# Mutating a minibinder against a DUF7793 domain-containing protein

The target is a DUF7793 domain-containing protein from a Flavobacteriales bacterium.

Target sequence: MSFTARTIDTRNATMALVAPGFIEQRFKPGVSLDRVGFEENRLVRHVLGGSGPYVMLSFFPEGIDFDLAVTSKDHFEPERGHSGLIALALIASDAMGVTIGKLYFSYFPPHFPARVFKEEASAREWLEQYRPS

Starting binder: MRKKKKKKENKEDLEIIERILDALFPELFAKLIEVYRLKKKNNPPNPERFRVRRGLKRLIRQLMEVAEAKREIEKLAR

A model of the two together, with the target as the first chain:
Amino acid sequence: MSFTARTIDTRNATMALVAPGFIEQRFKPGVSLDRVGFEENRLVRHVLGGSGPYVMLSFFPEGIDFDLAVTSKDHFEPERGHSGLIALALIASDAMGVTIGKLYFSYFPPHFPARVFKEEASAREWLEQYRPS
Amino acid sequence: MRKKKKKKENKEDLEIIERILDALFPELFAKLIEVYRLKKKNNPPNPERFRVRRGLKRLIRQLMEVAEAKREIEKLAR
Repeated sequence: MSFTARTIDTRNATMALVAPGFIEQRFKPGVSLDRVGFEENRLVRHVLGGSGPYVMLSFFPEGIDFDLAVTSKDHFEPERGHSGLIALALIASDAMGVTIGKLYFSYFPPHFPARVFKEEASAREWLEQYRPS
Repeated sequence: MRKKKKKKENKEDLEIIERILDALFPELFAKLIEVYRLKKKNNPPNPERFRVRRGLKRLIRQLMEVAEAKREIEKLAR
């Protein structure tokens, strides 16, 4: 049976199962990231990847806006123990975006490996070590 | 008795500090995001660029210190 890629559009992102156990999340330009949007994306990850395991590569566009409530919460805490997500790579648009992401994970360390990259090739290489067969 | 009372007081102090950090981090982080977003959309004049850059560096240092303090609190609460 051949693999069929699947894409689901959410209010703030295009989310795609691009290979077995591999999800790509591409935040849309001009959106504001809020709690409801992150919750929607979490549910969509479950629809795409099931109980897992899966890795995720997430792309952040320039100038993305954040709701204040988003910056006050650990958005991956609800996934503890019941999530198929086993590794996360974030691609920021520039060096400052990388610093911002690192600061977030310094305060809210997830229960799985998570790392911020500037370059897509580096992120994909890093994720390969966690890819489910 | 004295050890038990001092341990309870230390735990209460750590909880107070943690609440302060949990209030500070989102405030400082939101300011960093706002400055970053505005800098990407606007290119301020040279004198303001120095002030904006210095302000960003200070915010990043403050956020690093708040995150380190959070790790220290969690370590002490173990």

Every structure and outcome here comes from computation, not from measurement.

## Round 1: I33L and A67I

In the starting binder, our first parent, I33 packs against target F66 and I100, and A67 against target S106 and Y107. Mutating both is predicted to be severely damaging. No reliable pose emerges, so contacts cannot say which mutation is responsible.

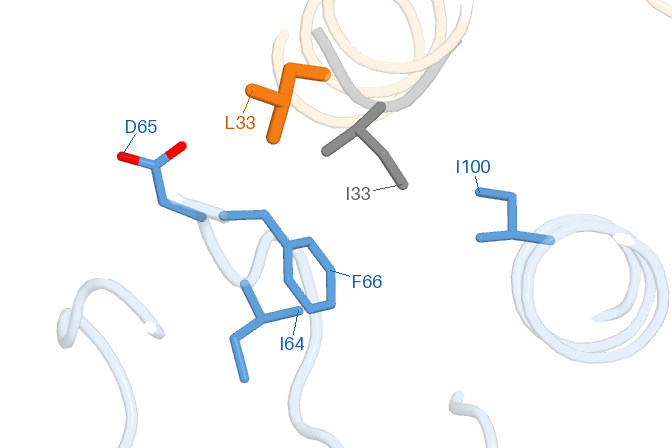
I33L overlaid on the parent's pose near target F66 and I100, with the old side chain gray, the new one orange and target residues blue. Dashes in these pictures mark polar contacts in a single prediction; the discussion ignores those that don't recur across predictions.

## Round 2: F29M and I60T

Binder F29 rests on target T71, I100 and Y104, while I60 meets target M96, T99 and L103. The pair is predicted to boost binding and becomes the parent.

M29 trades Y104 for L103, T60 only grazes the target, and binder Y36 switches its hydrogen bond from target D94 to T99. A flexible methionine and a smaller threonine may let the helices settle more comfortably.

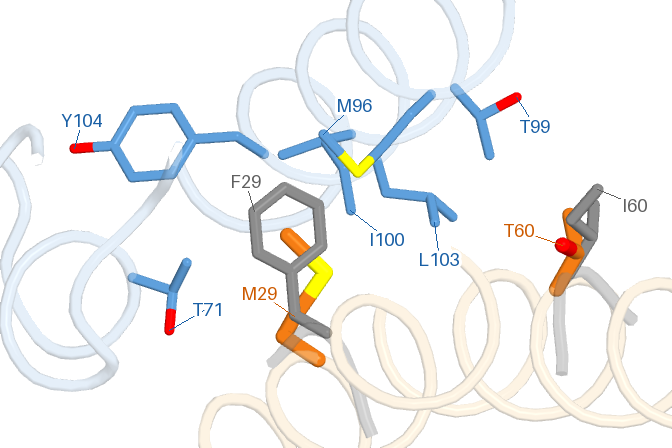
F29M and I60T with target T71, T99, I100 and L103.

## Round 3: F25L and M64I

Binder F25 lies against target L103, Y107 and F108, and M64 also touches L103. These mutations are computed to be strongly unfavorable, leaving no dependable pose. Losing an aromatic ring or adding a rigid branch could each upset packing around L103.

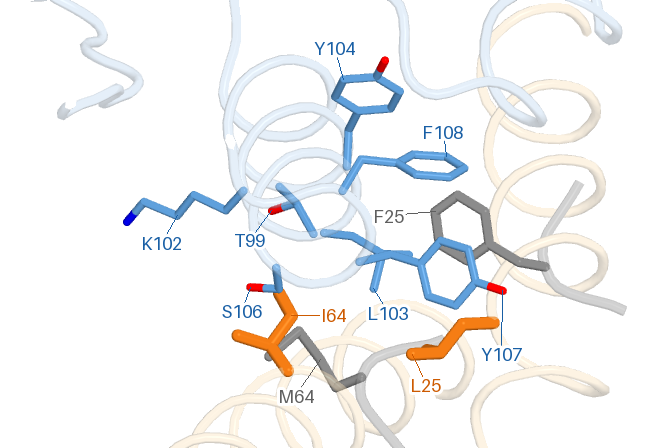
F25L and M64I with target L103, Y107 and F108.

## Round 4: K40P and L63I

Binder K40 only brushes target E62 and G63, while L63 contacts target L103. Both mutations together are predicted to be tolerated, without gain, so the parent stays. P40 has no lasting contact and I63 still reaches L103. The lysine apparently contributes little here.

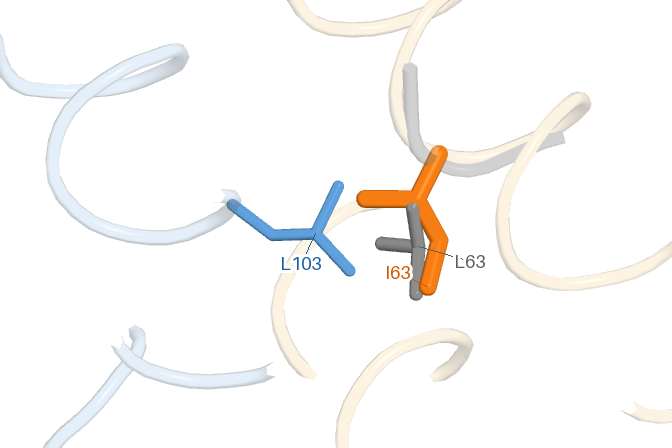
L63I beside target L103.

## Round 5: I16A and F25W

Binder I16 has no stable target contact, and F25 sits on target L103, Y107 and F108. Predicted binding hardly moves, and neither mutation is kept.

W25 leaves F108, but its indole NH hydrogen-bonds to the backbone of target T71, which phenylalanine cannot do. Binder P26 and I33 each lose a contact, perhaps offsetting that bond.

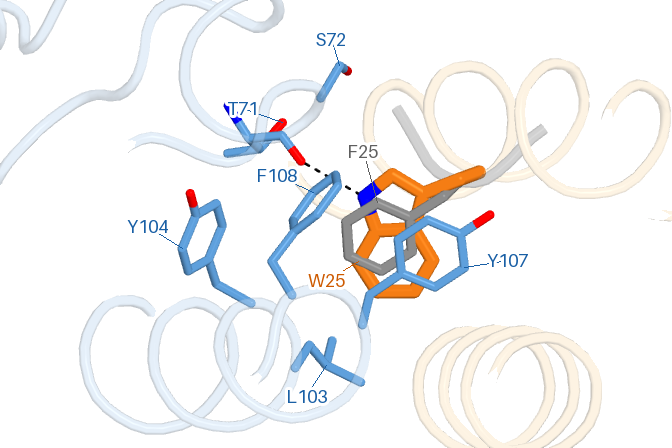
F25W among target T71, L103, Y107 and F108.

## Round 6: P26T and T60L

Binder P26 touches target L68 and S72, and T60 skims target T99 and L103. This combination is predicted to diminish binding.

T26 makes only faint contact, L60 packs against T99, and binder F25 loses L103. A larger residue at 60 may nudge the helices out of place.

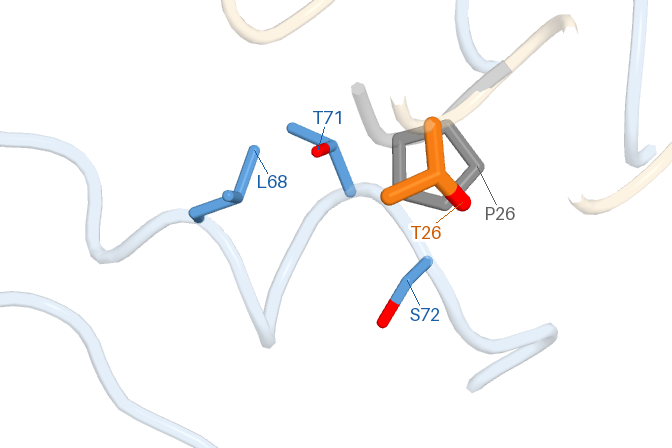
P26T near target L68 and S72.

## Round 7: M29H and R37H

Binder M29 nestles against target T71, I100 and L103, while R37 forms a salt bridge with target D65. The two histidines are computed to be highly unfavorable.

H29 hydrogen-bonds to the I100 backbone but loses T71 and L103, and H37 drops the salt bridge. Histidine is probably too polar for the first site, and too short and weakly charged for the second.

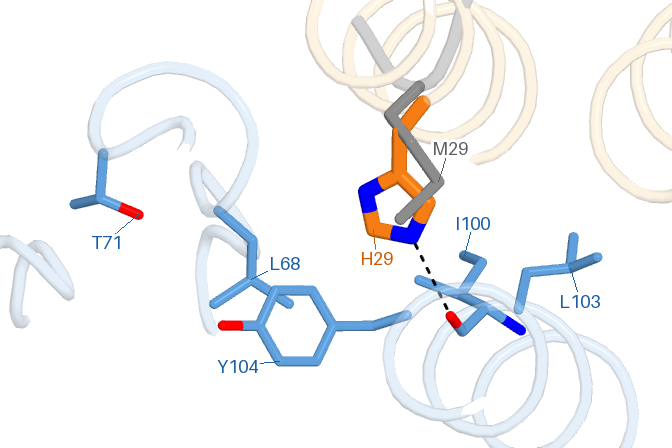
M29H with target T71, I100 and L103.

## Round 8: D22T and K70F

Binder D22 hydrogen-bonds to target Y107, and K70 leans on the same tyrosine. Replacing them is predicted to diminish binding sharply, and no trustworthy pose remains. Both mutations alter Y107's surroundings, which may leave little room for change.

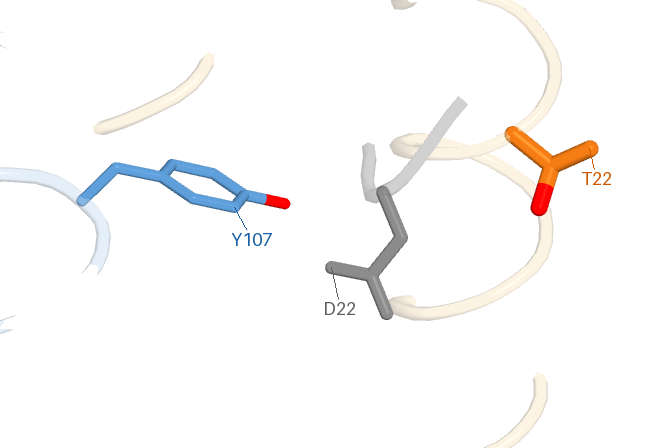
D22T overlaid on the parent's pose beside target Y107.

## Round 9: R37A and L63Q

Binder R37 pairs with target D65, and L63 covers target L103. The predicted damage is severe, with no convincing pose. Alanine cannot form the salt bridge, and glutamine brings a polar group to a greasy contact, so either could be the cause.

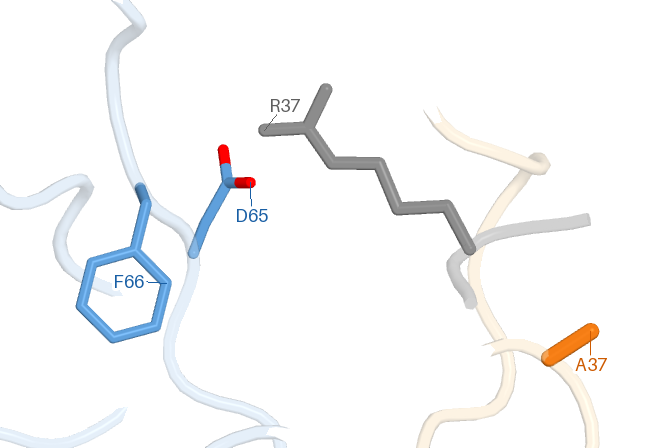
R37A overlaid on the parent's pose near target D65 and F66.

## Round 10: F25W and K40R

Binder F25 contacts target L103, Y107 and F108, while K40 barely reaches target E62 and G63. Together the mutations are predicted to be advantageous, and both carry forward into a new parent.

W25 again bonds to the T71 backbone. R40 forms a salt bridge with target D94 and hydrogen-bonds to the backbone of target G63 and I64, a job suited to arginine's several NH donors. Since F25W brought no gain alongside I16A, the arginine may matter more, though it is never tested alone.

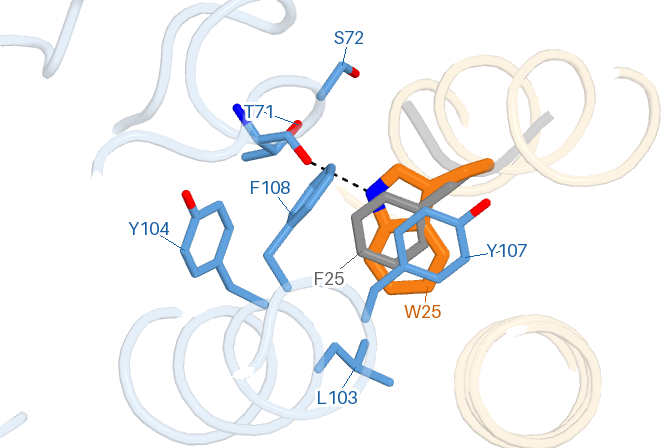
F25W with target T71, L103 and Y107.

## Round 11: L32F and A67I

Binder L32 lightly touches target T99, I100 and L103, and A67 sits against target S106 and Y107. Enlarging both is computed to be very unfavorable.

F32 packs against T99 and L103, and I67 keeps alanine's partners. However, binder M29, I33 and Y36 each lose an interaction, suggesting that the added bulk displaces the first helix.

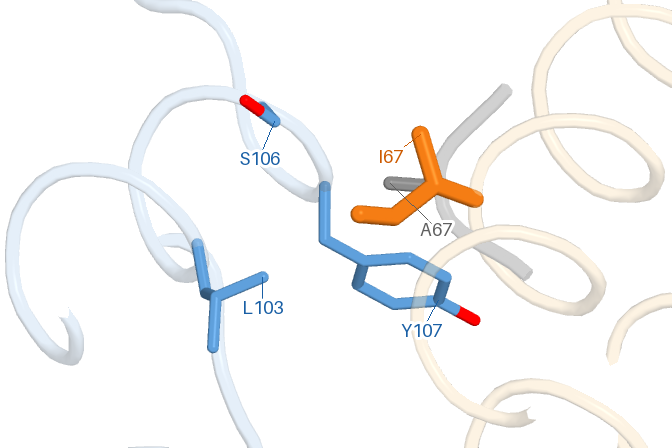
A67I with target S106 and Y107.

## Round 12: P26T and R53M

Binder P26 now just grazes target L68 and S72, and R53 has no persistent contact. The pair is computed to be neutral and is not kept.

T26 packs against L68 and hydrogen-bonds to S72, while M53 stays uninvolved. That makes T60L the likelier problem in round 6, although the parent differs.

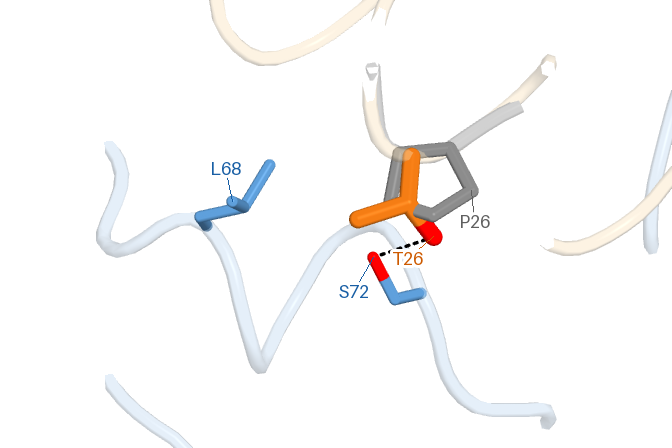
P26T with target L68 and S72.

## Round 13: P45T and V66P

Binder P45 lies in a loop without regular target contact, while V66, in the second helix, touches target Y107. A steep drop in binding is predicted, and no credible pose forms. Proline lacks the backbone NH that a helix relies on, so V66P is the natural suspect.

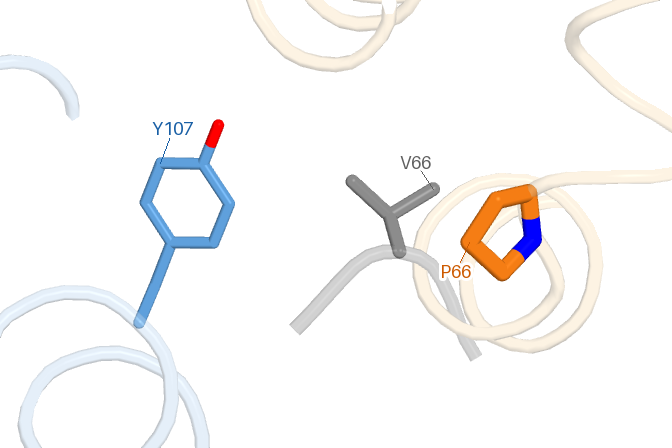
V66P overlaid on the parent's pose beside target Y107.

## Round 14: E15Y and L56I

Neither binder E15 nor L56 consistently touches the target. The mutations are predicted to be tolerated but offer no advantage, so the parent stands. The new side chains also stay off the interface, which probably explains the result.

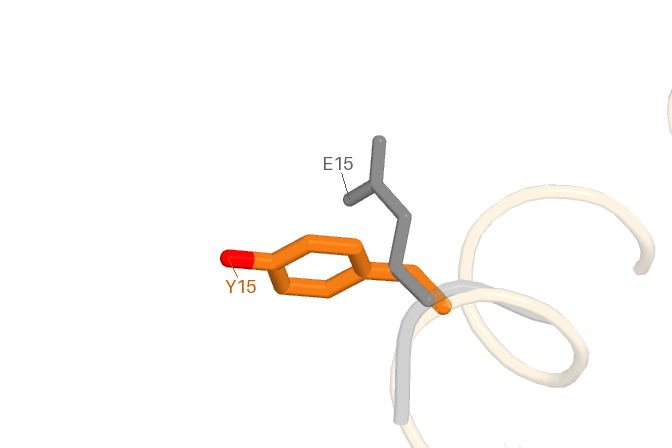
E15Y, with no target residue close enough to draw.

## Round 15: P26V and A67L

Binder P26 brushes target L68 and S72, and A67 meets target S106 and Y107. This pairing is computed to be unfavorable.

V26 packs against S72 and L67 keeps alanine's partners, but binder W25 loses its bond to target T71. The two mutations may shift the binder enough to break it.

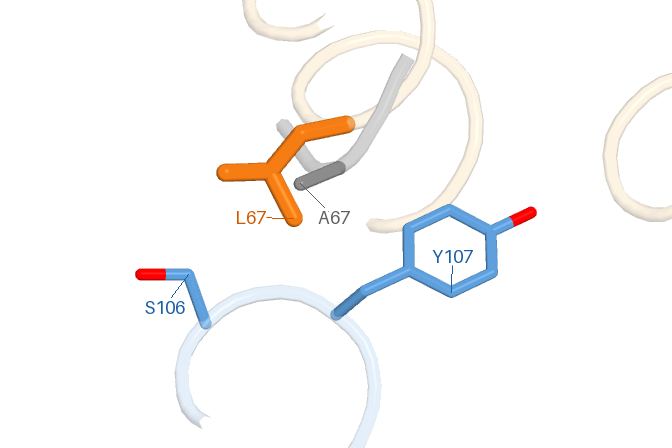
A67L beside target S106 and Y107.

## Round 16: P26T and A67I

The same binder residues change: P26, near target L68 and S72, and A67, against target S106 and Y107. Predicted binding is essentially unchanged, and the parent is retained.

T26 touches S72, I67 keeps both partners, and W25 holds its hydrogen bond. Isoleucine can evidently fit at 67, which points toward I33L and L32F, or those particular combinations, in rounds 1 and 11.

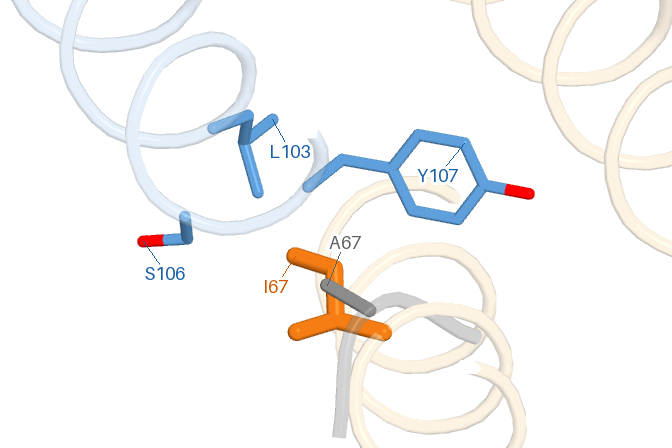
A67I with target L103, S106 and Y107.

## The final design

The best design comes from round 10 and carries F25W, F29M, K40R and I60T. It has a confidently modeled interface and is predicted to bind better than the starting binder.

Final sequence: MRKKKKKKENKEDLEIIERILDALWPELMAKLIEVYRLKRKNNPPNPERFRVRRGLKRLTRQLMEVAEAKREIEKLAR

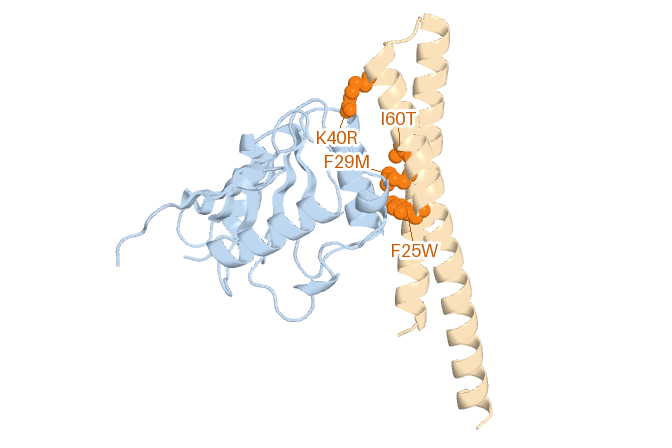
The final complex, with the target pale blue, the binder pale orange and the mutated side chains as orange spheres.

## What this target wants

The predictions favor a binder that surrounds target L103 and Y107. Binder W25, M29, L63 and M64 supply hydrophobic packing on L103, with the smaller T60 alongside. Around Y107, binder L21 and D22 provide hydrogen bonds, V66, A67 and K70 provide packing, and R71 bonds to the target backbone.

Farther along, the favored binder has I33 against target M96 and Y36 hydrogen-bonded to target T99. Arginines at binder positions 37 and 40 answer the negative charges of target D65 and D94. Binder positions 15, 16, 26, 53 and 56 look more forgiving.

Because mutations come in pairs, the warnings are inferences. The predictions argue against polar residues at binder 29 or 63, losing the aromatic ring at 25 or the charge at 37, adding bulk at 32 or 60, replacing D22 and K70 together, and putting proline at 66.